Engineer: A loop leucine, right beside an aspartate, stands out at this site on a thiol peroxidase from a Gammaproteobacteria bacterium.

Target sequence: MAKVTLKGNEVNTNSNIVEVGSSAPNFVLVDSELNDVNLENFSGKNKILSIVPSLDTPVCQKSTKIFNEKVNDLDDTVMLIVSSDLPFAMKRFCTLESLENVIPVSMMRSRNFAKDYGVLLVDGPLSGITTRAIVTISKDNKILHSELVSEIADEPNYQAALDSIK

Starting binder: GHSRDYIENQGGRVRASLYFMAEDPDNENAEENAKGAFELIVGDKEYQKRFYELVEKLKNAGPKREEAYKEALAYAEEVFEEIANQ

How does the binder sit?

Analyst: Its first two helices meet that loop, which carries target Asp85 and Leu86, and the surrounding surface. All structures and binding effects here are model predictions, so experiments might show otherwise.

Engineer: What does R13Q/N29E do to the binder?

Analyst: Predicted affinity falls. In helix 1, Gln13 loses arginine's hydrogen bond to the target Ser84 backbone and its contact with Leu86. In helix 2, Glu29 gives up hydrogen bonds to target Ser54, Leu55 and Asp85 and lies against Asp56, where like charges may repel. The start remains the working design.

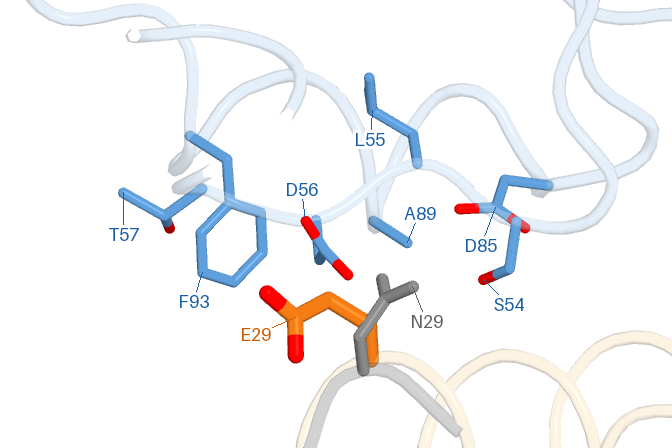
N29E near target Ser54, Asp56 and Asp85, with the old side chain gray, the new one orange and target residues blue. Each close-up shows one of several predicted models, with close polar atoms joined by dashes; the text follows the consensus of the predictions, so the two can differ.

Engineer: And E8Y/G36L?

Analyst: It is predicted to bind more weakly. Leu36 reaches target Phe88, but Tyr8 replaces a salt bridge to target Arg111 with mere packing, and binder Asn9 loses its backbone bond to target Met108. The lost polar contacts may outweigh the gain.

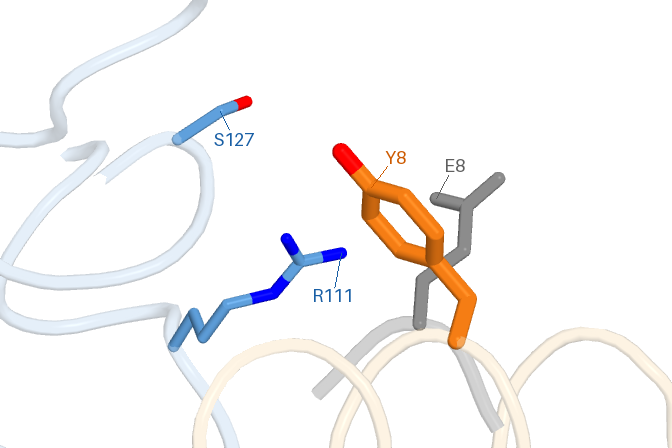
E8Y with target Arg111 and Ser127.

Engineer: How about Q10E/E28W?

Analyst: The modelled interface deteriorates sharply. Glu10 trades a bond to the target Met108 backbone for a salt bridge with Arg111, which binder Glu8 loses. Trp28 rests on target Arg92 and Phe93 but cannot pair with the arginine's charge as glutamate did.

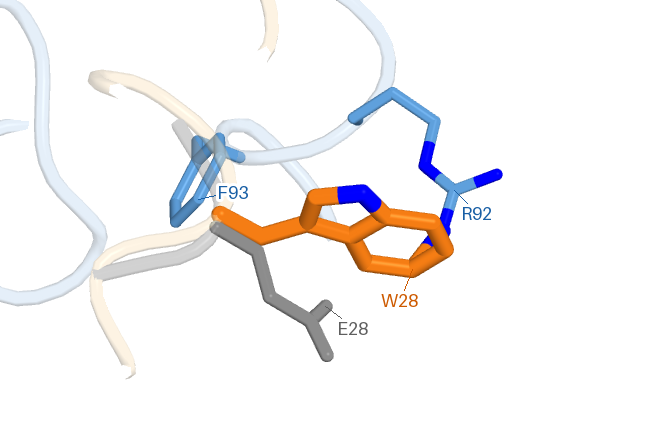
E28W with target Arg92 and Phe93.

Engineer: What comes of R13K/N33Q?

Analyst: This pair is predicted to bind more tightly and becomes the working design. Lys13 still lies against target Ser84 and Leu86, without arginine's hydrogen bond. The longer Gln33 loses a bond to target Asp85 but keeps one to the Leu86 backbone and adds packing there, while binder Glu32 reaches target Phe88. Closer packing may explain it, though neither replacement is isolated.

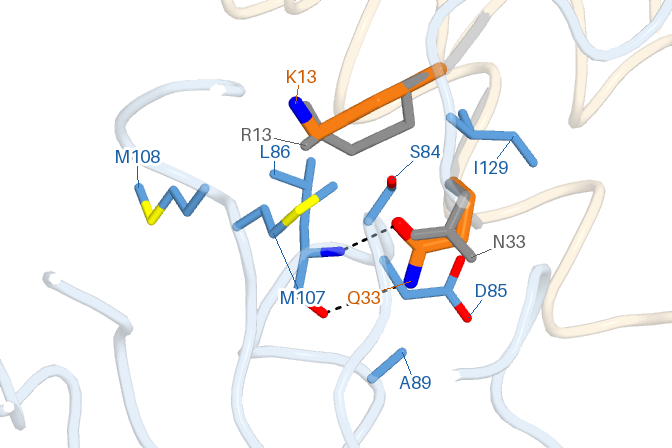
R13K and N33Q around target Ser84, Asp85 and Leu86.

Engineer: Where does N29Y/E78K take us?

Analyst: To a design predicted to bind worse. Tyr29 still bonds to target Asp85 but loses the Leu55 backbone bond and Phe93 contact, and binder Gln33 comes off target Leu86. Position 78, in helix 4, has no lasting target contact either way.

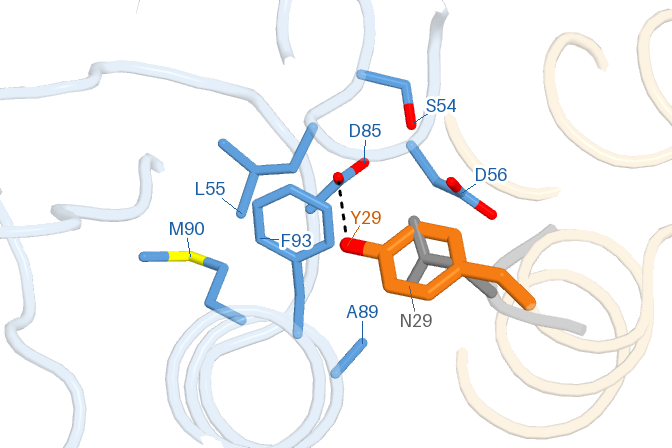
N29Y among target Leu55, Asp56, Asp85 and Phe93.

Engineer: And N29Y/L40E/K64G?

Analyst: Predicted affinity falls steeply. Tyr29 keeps asparagine's hydrogen bonds here, and loop position 64 is off the interface. Glu40 scarcely reaches target Leu86, which leucine covered, so putting a charge by that greasy side chain is a plausible cost.

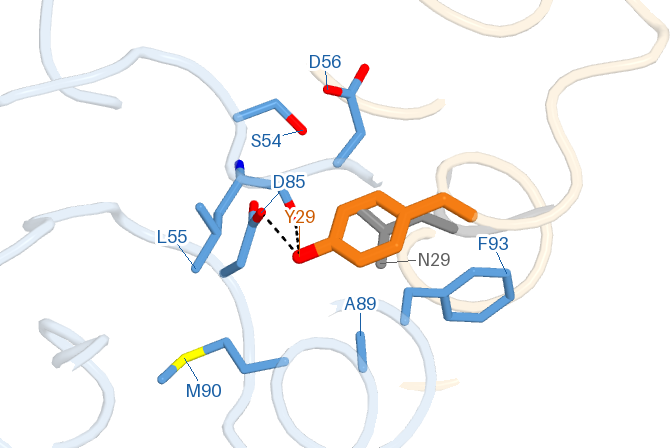
N29Y with target Leu55, Asp85, Ala89 and Phe93.

Engineer: What about Q10F/F20S/Q33N?

Analyst: It is predicted to bind far more weakly, with no reliable placement to read contacts from. Serine presumably cannot fill the space Phe20 occupied against target Ser54, Leu126 and Ile129, but the other replacements may contribute.

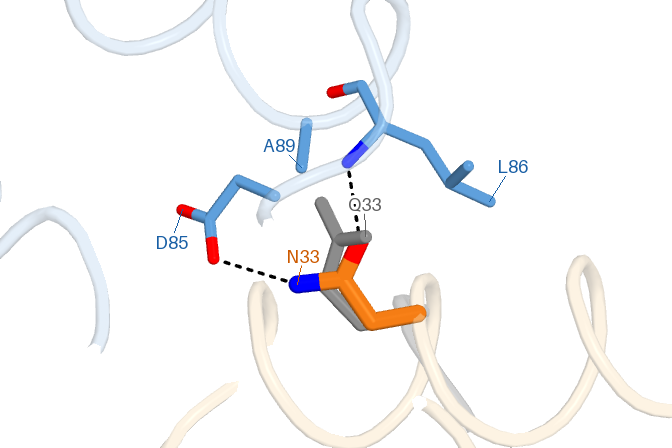
Q33N with target Asp85, Leu86 and Ala89.

Engineer: How does E23D/N29F/Y69W fare?

Analyst: The modelled interface deteriorates badly. Asp23 preserves the salt bridge to target Lys7, and position 69 still only grazes target Pro125. Phe29 cannot make asparagine's hydrogen bonds to target Leu55 and Asp85, suggesting that this pocket needs a polar group.

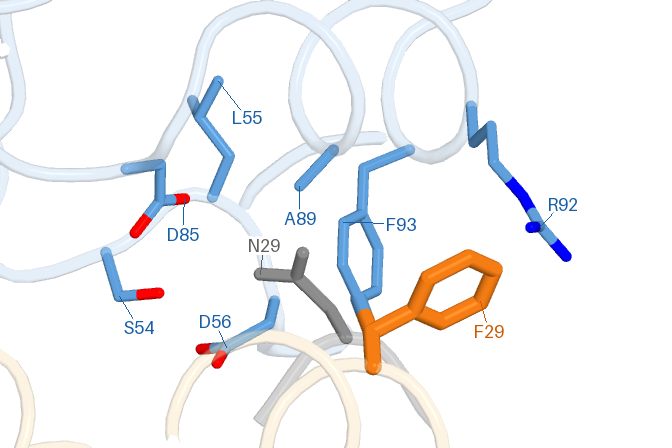
N29F near target Asp56, Asp85 and Arg92.

Engineer: Take E23L/Q33N.

Analyst: That is predicted to bind worse. Leu23 touches target Lys7 without a salt bridge, and Asn33 regains its bond to target Asp85 but no longer packs against Leu86. Either loss could be responsible.

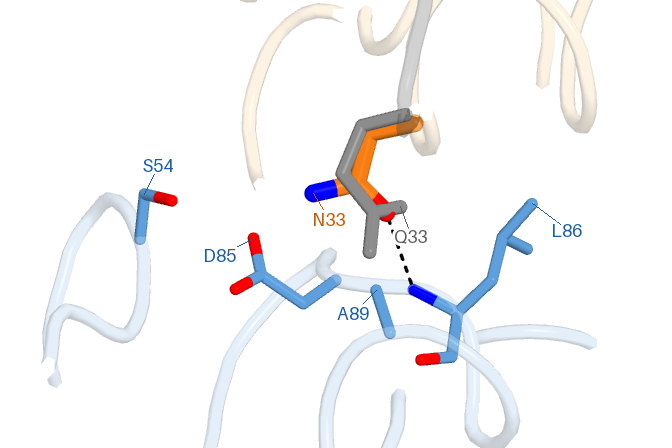
Q33N beside target Ser54, Asp85 and Leu86.

Engineer: What happens with N29Y/E32S?

Analyst: Predicted affinity falls. Tyr29 packs broadly and bonds to target Asp85, though not to Leu55. Ser32 reduces the salt bridge with target Arg92 to a hydrogen bond and leaves Phe88, so glutamate's charge and reach may both matter.

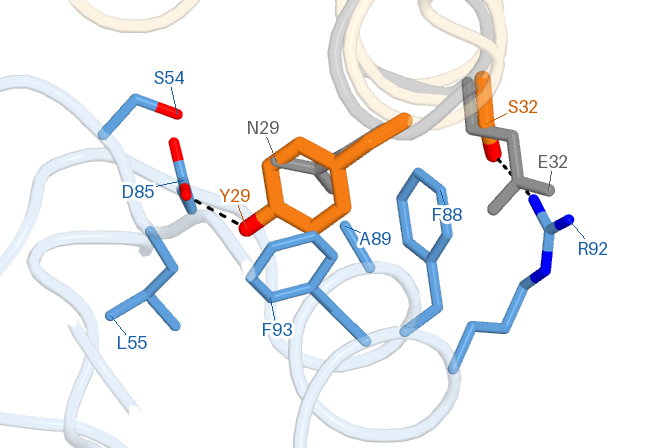
N29Y and E32S with target Asp85, Phe88 and Arg92.

Engineer: And R15V/L40V?

Analyst: It is predicted to bind much worse, and its position on the target is uncertain. Arg15 lay on target Pro125 and bonded to the Ser127 backbone, while Leu40 covered target Leu86. Valine is probably too short for either job, and its branching suits helices poorly.

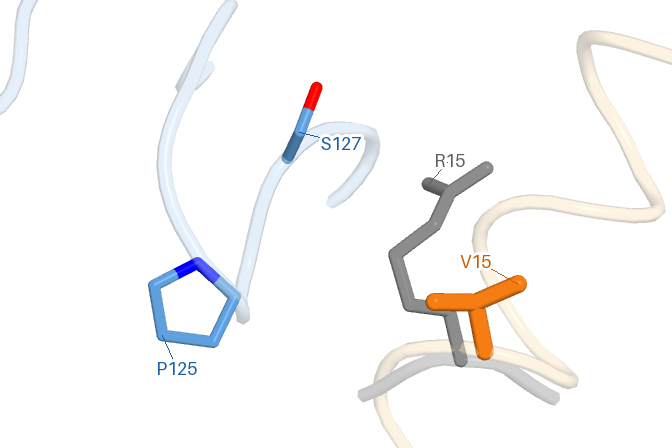
R15V with target Pro125 and Ser127.

Engineer: What does Q10M/G12A/N29Y give?

Analyst: The modelled interface improves, making this the working design. Met10 trades a backbone hydrogen bond for hydrophobic contact with target Leu86 and Met108. Ala12 adds a methyl against target Gly128 and may steady the helix. Tyr29 lies on target Asp56 and Arg92 without asparagine's hydrogen bonds, and binder Lys13 gains a salt bridge to target Asp85. Since Tyr29 also appears in losing combinations, the helix 1 replacements may matter more, but none is isolated.

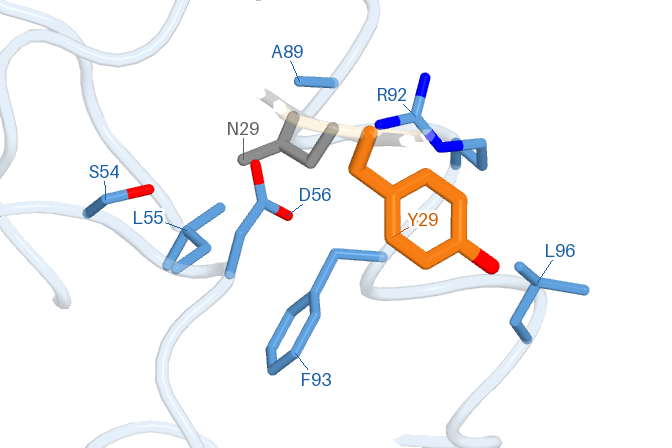
N29Y with target Asp56, Arg92 and Phe93.

Engineer: How about A12W/K13R?

Analyst: The pair is predicted to bind more weakly. Trp12 extends to target Arg111 and Ser127, and Arg13 keeps the salt bridge to target Asp85 but leaves Ser84. Binder Leu40 loses target Leu86, hinting that the added bulk shifts the helices.

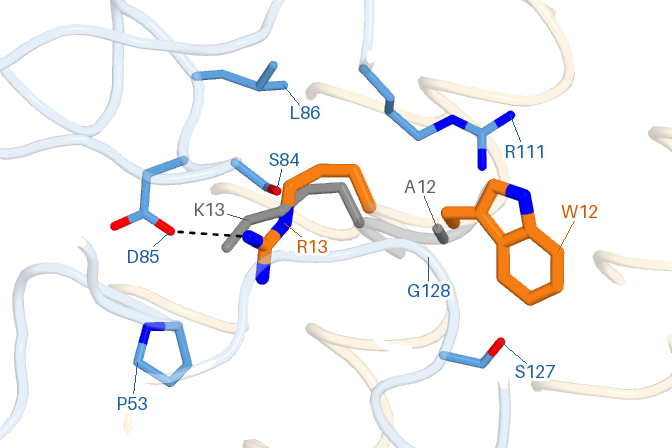
A12W and K13R with target Asp85, Leu86, Arg111 and Gly128.

Engineer: And Q33K/L40I?

Analyst: Predicted affinity falls. Lys33 forms salt bridges with target Asp56 and Asp85, but glutamine's bond to the Leu86 backbone goes, as does binder Lys13's bridge to Asp85. Ile40 keeps target Leu86 and loses Met108. The new charge pairs seem not to repay those losses.

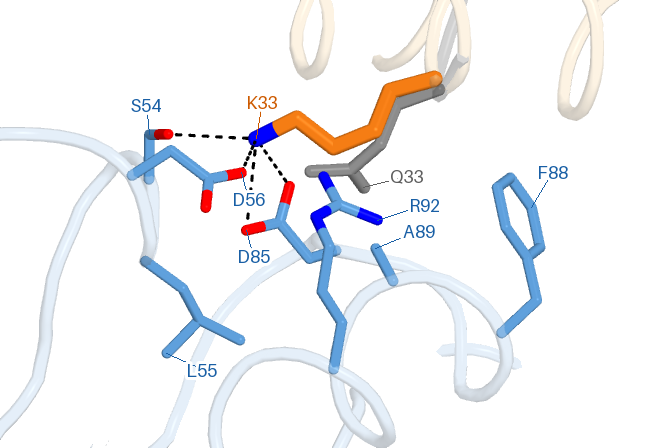
Q33K with target Ser54, Asp56 and Asp85.

Engineer: What is the result of N9W/A16Y?

Analyst: A large fall in predicted affinity. Trp9 keeps asparagine's bond to the target Met107 backbone but loses the one to Met108, and binder Met10 loses Met108 too. Tyr16 touches only target Ile129, as alanine did. Crowding along helix 1 is a possible cause.

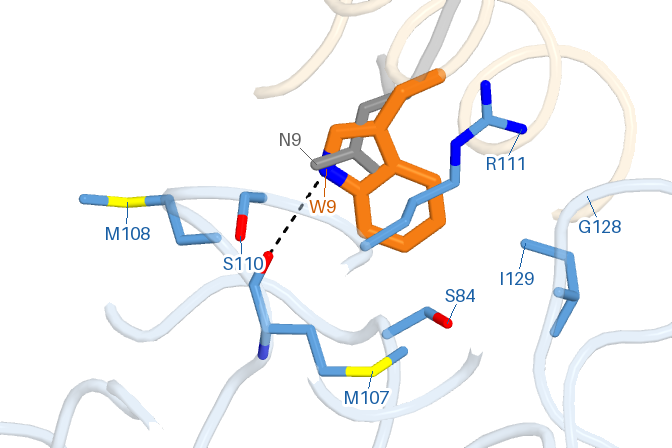
N9W among target Ser84, Met107, Met108 and Arg111.

Engineer: And G36V/Y69F?

Analyst: Predicted affinity is about the same, so the working design stands. Val36 adds contact with target Leu86 and Phe88, while Phe69 loses a marginal touch on target Pro125. The contacts don't explain why the added packing brings no net gain.

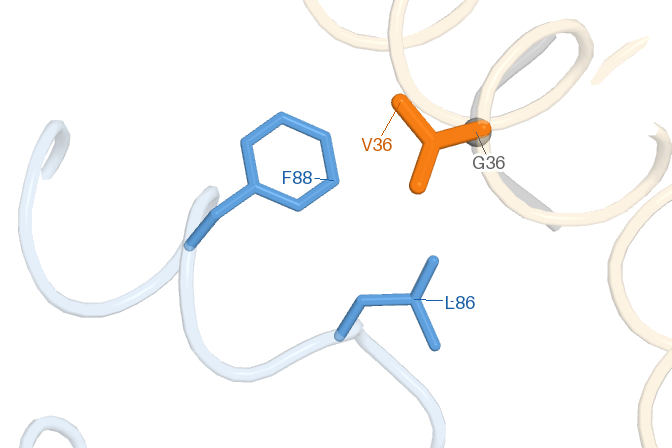
G36V with target Leu86 and Phe88.

Engineer: What about F20N/Y29K/Q33K?

Analyst: It is predicted to bind far worse, with no dependable docked arrangement. Asn20 removes the ring against target Ser54 and Leu126, and lysines replace the neutral residues facing target Asp56. Both rounds replacing Phe20 lose a clear placement, which suggests its importance without isolating it.

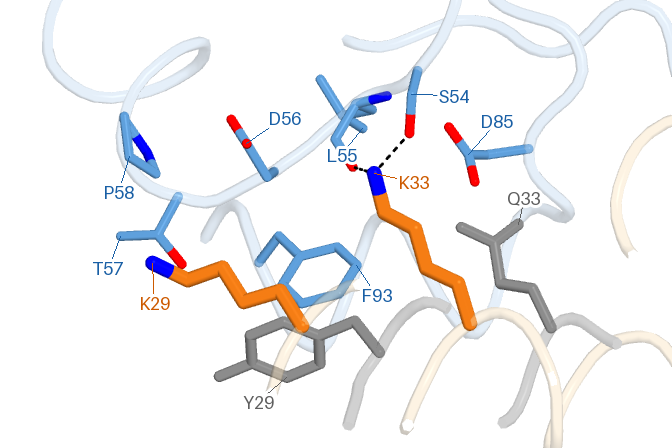
Y29K and Q33K near target Ser54, Asp56 and Asp85.

Engineer: And Y6W/A16W/E32I?

Analyst: The modelled interface deteriorates greatly. Trp6 reaches target Arg109, and Ile32 packs on target Phe88 and Arg92 but forfeits the salt bridge. Trp16 extends beyond target Ile129 to Ser54 and Asp85, perhaps displacing binder Lys13, which loses its Asp85 bridge.

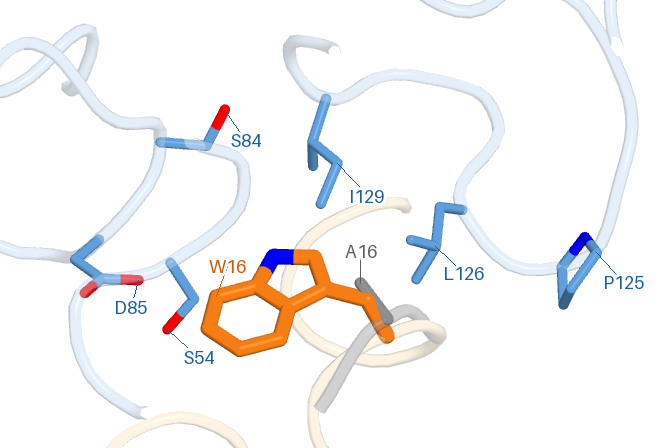
A16W with target Ser54, Asp85 and Ile129.

Engineer: Which design comes out best overall?

Analyst: The one from round 12, carrying Q10M/G12A/R13K/N29Y/N33Q. It is predicted to bind better than the start, with a confidently modelled interface.

Its sequence: GHSRDYIENMGAKVRASLYFMAEDPDNEYAEEQAKGAFELIVGDKEYQKRFYELVEKLKNAGPKREEAYKEALAYAEEVFEEIANQ

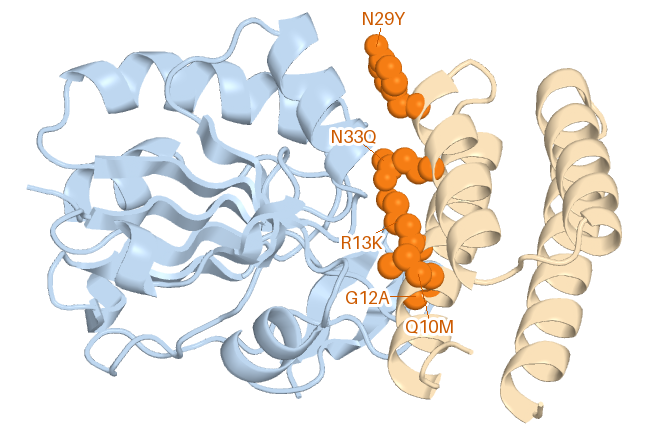
The final complex, with the target pale blue, the binder pale orange and side chains that differ from the start as orange spheres.

Engineer: So what does this target want from a binder?

Analyst: The predictions favor hydrophobic cover for target Leu86 and Met108 from binder Met10 and Leu40, and aromatic rings at binder 19 and 20 against target Leu126. They favor binder Asn9 and Gln33 for backbone hydrogen bonds, Lys13 beside target Asp85, and a neutral side chain with a polar group at binder 29. Acidic residues at binder 8, 23 and 32 pair with target Arg111, Lys7 and Arg92.

Most of this is inferred from combined replacements. On that evidence, the predictions argue against large rings at binder 9, 12 and 16, small polar residues at 20, a shorter or charged residue at 40, and trading those salt bridges for extra packing.